# Designing a minibinder against Single-minded 2

The target is Single-minded 2 from Hemiptera, possibly a single domain of it: MFMFRASLDLKLIFLDARVSQLTGYEPQDLIEKTLYHYIHGNDIHNMRLSHHTLLLKGQVTTKYYRLLAKDGGWVWVQSYATIVHNSRSSRPHCIVSVNYVLR

The starting minibinder is: SRERRRRIGRLALAFLGILLPAIANADDDDDLPATVRAAIRRAVEEARRAGYSEDDIREVRDIIRSKFGDEEYSLDEAWDRLEDVVAEFSRRYN

All the structures here are computed predictions, and every outcome is calculated from the modelled interface rather than measured.

## Val86Tyr

What happens when Val86, in the binder's fourth helix, becomes tyrosine? Computed binding drops sharply, so the starting design stays. Valine nestles against target Met1, Phe2, Met3 and Val98, whereas tyrosine keeps only Met3. A long aromatic side chain probably cannot settle into the space that the compact valine fills.

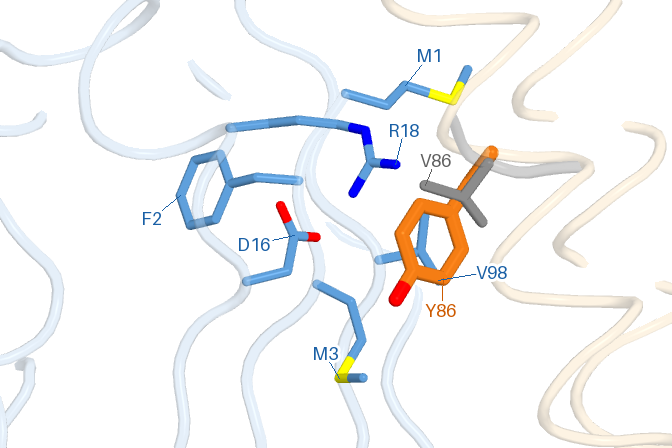
Val86Tyr, with the old side chain in gray, the new one in orange, and target residues including Met1, Phe2, Met3 and Val98 in blue. Only one of the repeated predictions is pictured each time, with dashes for its possible hydrogen bonds; only those that persist from model to model count as bonds in the text.

## Leu20Phe

How does phenylalanine fare in place of Leu20, in the binder's first helix? It is predicted to weaken binding greatly, and leucine stays. The ring retains leucine's contacts with target Tyr80, Thr82 and Val96 and adds Met3 and Val98. Elsewhere, the backbone of binder Ala24 gains a hydrogen bond to target Asn86, while binder Val86 loses target Phe2. These mostly added contacts do not explain the result, though the ring may crowd its neighbours.

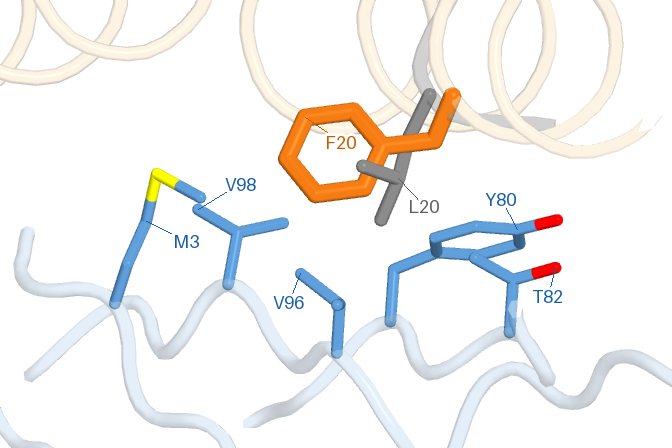
Leu20Phe beside target Met3, Tyr80, Thr82, Val96 and Val98.

## Gly9Tyr and Glu83Ile

What if the binder takes Gly9Tyr in its first helix and Glu83Ile in its fourth? Predicted affinity falls steeply, and neither change is kept. Originally, Gly9 only grazes target Met1 and Tyr100, and Glu83 grazes target Met3 and Arg18. The mutant cannot be placed reliably on the target, so its contacts are unknown and either change could be responsible.

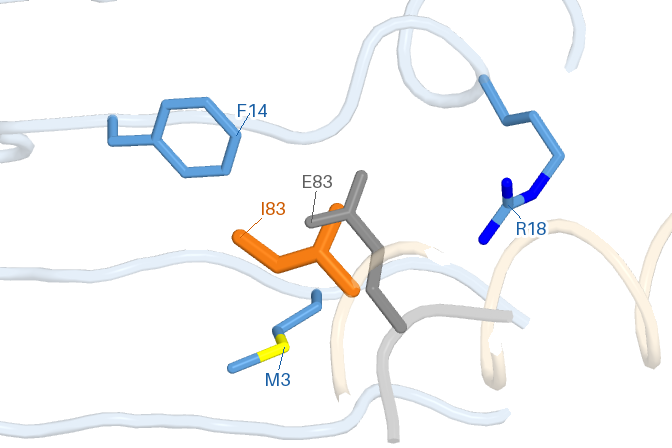
Glu83Ile with target Met3, Phe14 and Arg18.

## Glu83Arg

Does reversing a binder charge with Glu83Arg matter? Computed binding is about the same, and glutamate stays. Glutamate brushes target Met3 and Arg18, and arginine brushes only Met3. If glutamate's attraction to target Arg18 were important, a positive charge should be costly, so that pairing probably contributes little.

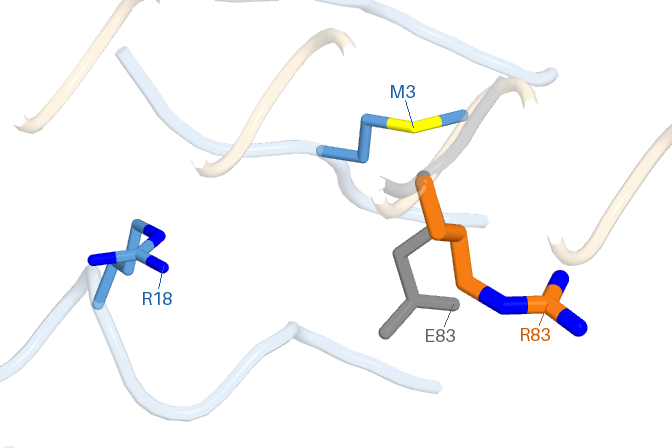
Glu83Arg near target Met3 and Arg18.

## Pro21Arg

What does arginine do in place of Pro21, in the binder's first helix? The modelled interaction gets stronger, and this mutant becomes the best design so far. Proline rests against target Gln59 and Tyr80. Arginine gives up Tyr80 but lies along Gln59 and hydrogen bonds to it, while the backbone of binder Gly17 loses its hydrogen bond to target Tyr80. The gain may come from pairing a long hydrogen bond donor with the glutamine's amide, or from removing a proline, which tends to distort helices.

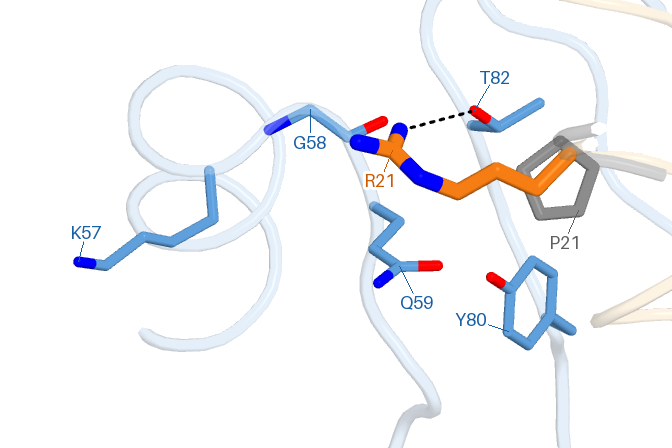
Pro21Arg with target residues including Gln59, Tyr80 and Thr82.

## Ala24Ile and Ala87Tyr

With Arg21 carried forward, how does the binder respond to Ala24Ile in its first helix and Ala87Tyr in its fourth? The pair is computed to be unfavorable and is dropped. Both alanines only skim the target, whereas Ile24 presses against target Thr82 and Val84, and Tyr87 against target Arg18. However, binder Trp79 loses target Val84 and Val96, suggesting that the added bulk displaces a more valuable hydrophobic contact.

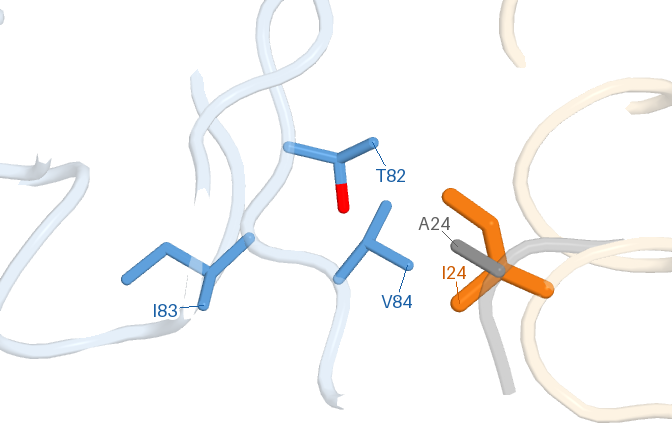
Ala24Ile beside target Thr82, Ile83 and Val84.

## Arg6Lys and Leu75Phe

What follows from Arg6Lys in the binder's first helix, together with Leu75Phe in its fourth? Computed binding goes down a long way, and both are discarded. Lysine still touches target Leu102 but lacks arginine's hydrogen bond to the backbone of target Arg103. Binder Asn94 also loses target Leu22, and neither residue at binder position 75 makes a lasting target contact. The missing bond is a plausible cause, since lysine has less reach, but an effect of Phe75 on the fold cannot be excluded.

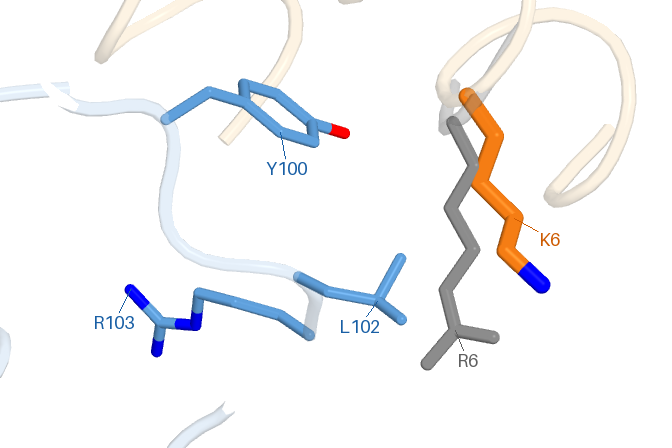
Arg6Lys with target Tyr100, Leu102 and Arg103.

## Gly17Trp and Ala24Tyr

How do Gly17Trp and Ala24Tyr, both in the binder's first helix, turn out? They are predicted to weaken binding severely and are not kept. Gly17 lightly touches target Tyr80, and Ala24 skims the target from Thr82 to His85. The mutant has no dependable bound arrangement to inspect. Small residues may be what lets this helix lie close to the target's strands, leaving too little room for one or both rings.

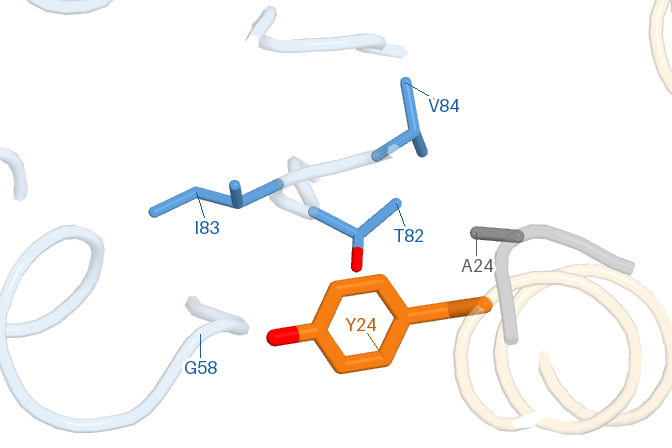
Ala24Tyr with target Gly58, Thr82, Ile83 and Val84.

## Asp28Leu and Ala87Met

What about Asp28Leu in a binder loop, combined with Ala87Met in the fourth helix? Predicted affinity falls, so the best design so far stands. Faint contacts become fuller ones, with Leu28 against target Arg88 and Met87 against target Arg18. The backbones of binder Ile23 and Ala24 also gain hydrogen bonds to target Asn86, and binder Glu83 settles against target Met3. These gains do not account for the decline, although removing a negative charge near an arginine may play a part.

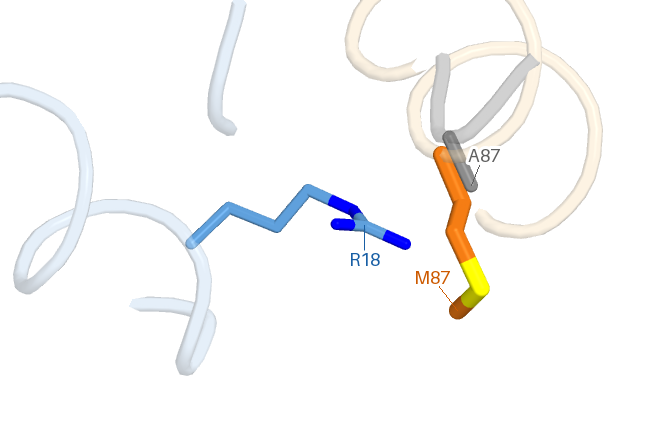
Ala87Met next to target Arg18.

## Gly17Ala and Glu83Gly

Where does the binder end up with Gly17Ala and Glu83Gly together? The modelled interaction gets weaker, and the pair is set aside. Alanine's methyl group rests on target Tyr80, which glycine hardly reaches, while position 83 remains in only glancing contact with target Met3 and Arg18. The contacts offer no clear cause. Glycine may loosen the fourth helix, but neither change is tested alone.

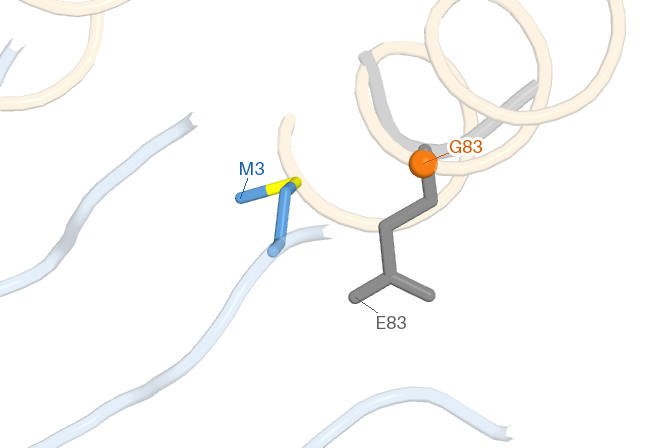
Glu83Gly near target Met3.

## Asn94Asp

What is the effect of turning Asn94, the loop residue that ends the binder, into aspartate? Predicted affinity holds roughly steady, and asparagine stays. Aspartate keeps the hydrogen bond to the backbone of target Met1 and the contact with Leu22, but loses the bond to the Val101 backbone and the contact with Tyr100. Meanwhile, binder Leu82 gains target Met3, and binder Phe89 loses target Met1. A similarly shaped polar group seems to preserve enough of the attachment.

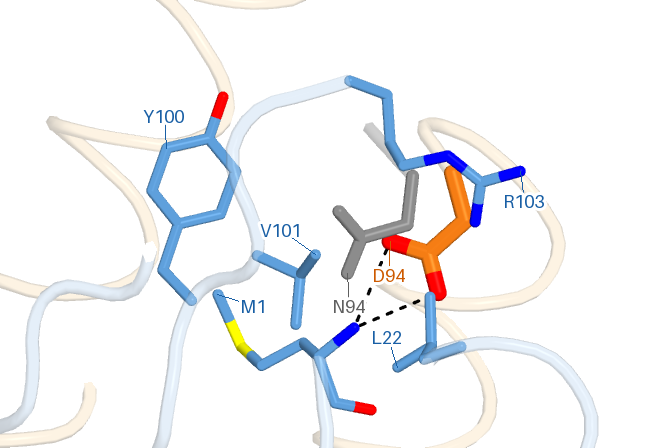
Asn94Asp among target Met1, Leu22, Tyr100, Val101 and Arg103.

## Asn94Val

And if binder Asn94 becomes valine? This change is computed to be highly unfavorable and is rejected. Valine touches target Met1, Leu22, Tyr100 and Arg103, but the hydrogen bonds to the Met1 and Val101 backbones are gone, and binder Leu13 loses target Tyr100. Since aspartate is tolerated, the position probably needs a polar side chain that can bond to the target's backbone, especially at Met1.

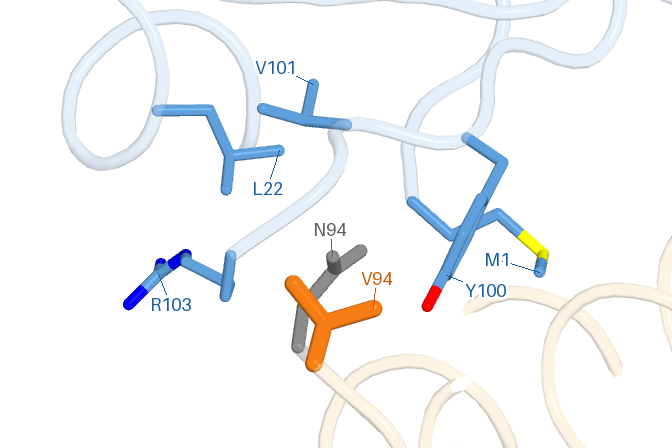
Asn94Val among target Met1, Leu22, Tyr100, Val101 and Arg103.

## Arg10Trp and Val86Tyr

How does Val86Tyr behave alongside Arg10Trp, in the binder's first helix? Computed binding plunges, and neither change survives. Beforehand, Arg10 grazes target Tyr64 and Tyr100, and Val86 sits against target Met1, Phe2 and Met3. Afterwards, the binder's placement is too uncertain to read. Tyr86 alone is very costly in the starting design and may suffice to explain this, leaving the role of Trp10 unknown.

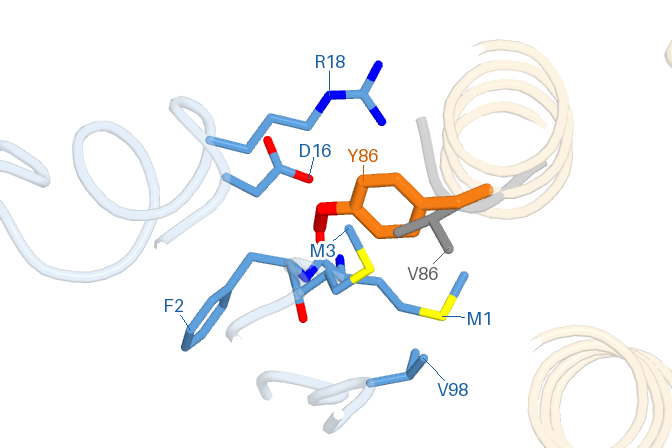
Val86Tyr with target residues including Met1, Phe2, Met3 and Val98.

## Leu13Phe and Gly17Ala

What comes of Leu13Phe and Gly17Ala, a turn apart on the binder's first helix? Together they are predicted to strengthen binding, and both join Arg21 in the best design so far. Phenylalanine keeps leucine's contacts with target Gln78, Val98 and Tyr100 and extends to Ser79, Tyr80 and Asn99. Binder Ala17 and Arg21 now lean on target Tyr80, and binder Arg10 on target Tyr100. In exchange, binder Leu16 loses target Met1, and binder Asn94 loses target Leu22 and Tyr100.

A flat ring beside a small methyl group plausibly covers these tyrosine-bearing strands more fully. Neither change is isolated, so the credit belongs to the pair.

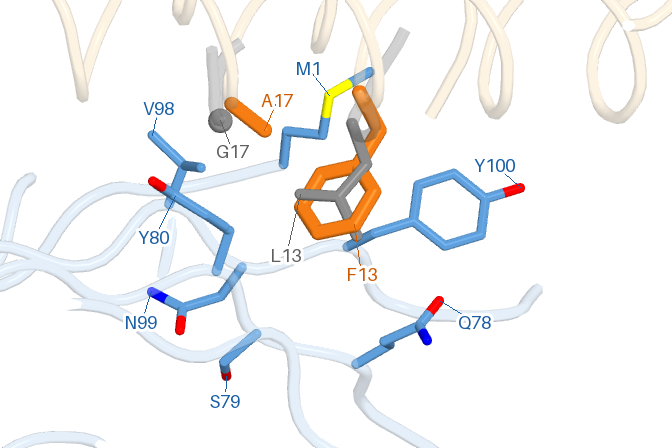
Leu13Phe and Gly17Ala with target residues including Gln78, Tyr80, Val98 and Tyr100.

## Lys67Ile

Does Lys67Ile, in the binder's third helix, shift anything? The modelled interaction is essentially unchanged, and lysine stays. Neither side chain has a persistent contact with the target, which is probably why losing the charge matters so little.

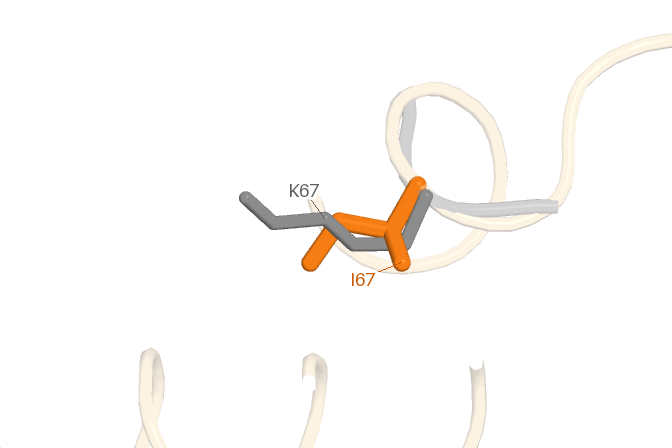
Lys67Ile, with no target residue close enough to draw.

## Lys67Ile and Asp84Ala

What if Lys67Ile comes with Asp84Ala, in the binder's fourth helix? Computed binding stays about level, and the pair is not adopted. Neither position engages the target consistently, before or after. Even on a helix that forms part of the interface, a residue can apparently contribute little.

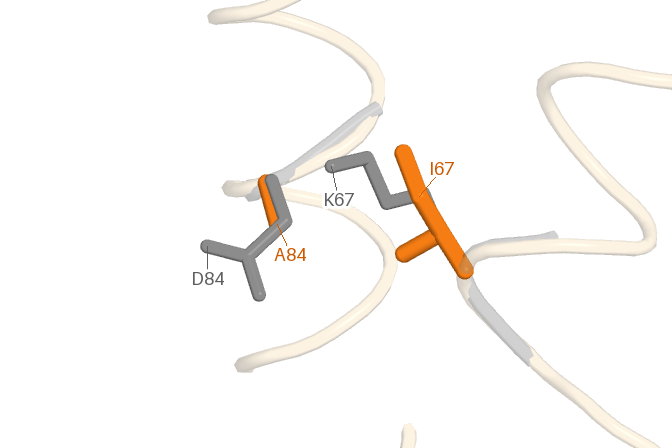
Lys67Ile and Asp84Ala, with no target residue near enough to show.

## Ile8Val

How does shortening Ile8 to valine, in the binder's first helix, play out? Predicted affinity scarcely moves, so isoleucine remains. Neither residue holds a contact with the target, so the trimmed carbon presumably leaves no gap at the interface.

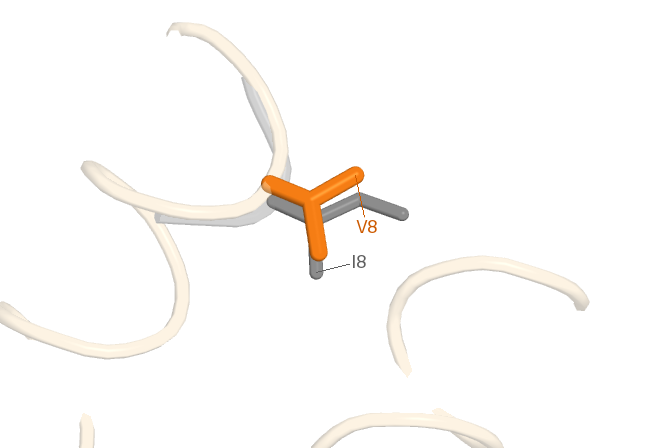
Ile8Val, with no target residue within drawing distance.

## Asp28Glu and Arg42Lys

What do Asp28Glu, in a binder loop, and Arg42Lys, in the second helix, do together? They are computed to be roughly neutral and are not carried forward. Aspartate now lies against target Arg88, whereas glutamate only brushes it, and position 42 has no regular partner on the target either way. Both charges are preserved, which may be why the looser contact is tolerated.

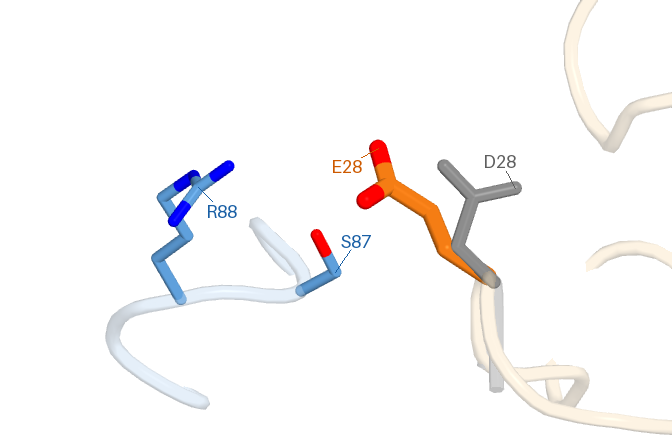
Asp28Glu beside target Ser87 and Arg88.

## Phe13Leu and Leu20Lys

What happens if binder Phe13 returns to leucine while Leu20 becomes lysine? The modelled interaction gets far weaker, and the mutant is discarded. Phe13 had spanned the target strands carrying Tyr80 and Tyr100, and Leu20 had covered target Tyr80, Thr82, Val96 and Val98. No trustworthy placement emerges for the mutant. Burying a charge on this largely nonpolar patch is probably costly, though the lost ring may contribute too.

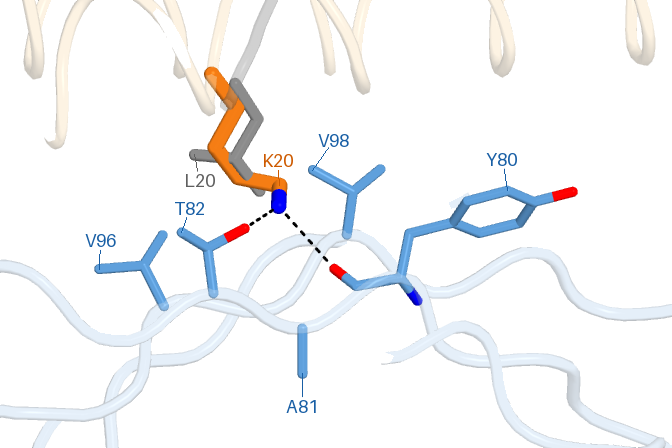
Leu20Lys with target Tyr80, Ala81, Thr82, Val96 and Val98.

## What the target wants from a binder

The overall best design carries Leu13Phe, Gly17Ala and Pro21Arg. Its interface is modelled with confidence, and its predicted binding is far stronger than that of the starting design.

Its sequence is: SRERRRRIGRLAFAFLAILLRAIANADDDDDLPATVRAAIRRAVEEARRAGYSEDDIREVRDIIRSKFGDEEYSLDEAWDRLEDVVAEFSRRYN

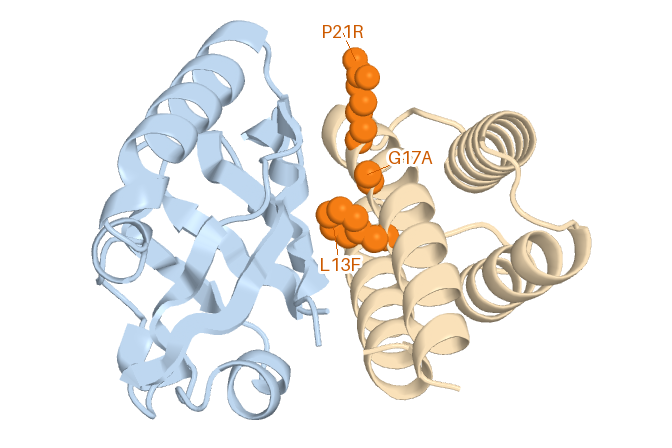
The final complex, with the target in pale blue, the binder in pale orange, and the side chains from Leu13Phe, Gly17Ala and Pro21Arg as orange spheres.

The predictions favor a close hydrophobic fit over the target strands bearing Tyr80, Val96, Val98 and Tyr100. On the binder's first helix, that means an aromatic Phe13 paired with a small Ala17, and an aliphatic Leu20. On the fourth, it means a compact Val86 against target Met1, Phe2 and Met3, and probably the broad ring of Trp79 against target Val84 and Val96.

Around this core, they favor polar binder residues: Arg21 beside target Gln59, asparagine or aspartate at position 94 to bond with the backbone of target Met1, and probably Arg6 to reach the backbone of target Arg103. An acidic binder loop also appears to suit target Arg88, which touches Asp28 and forms a salt bridge with Asp29 in the final model.

The predictions disfavor the aromatic replacements tried at binder positions 20 and 86, and valine at 94. Paired changes also caution against a charge at 20 and bulky side chains at 9, 17, 24 or 87, while the changes tried at 8, 42, 67 and 84 make little difference. Extra contacts alone are a poor guide, since several mutants touch more of the target and still lose computed affinity.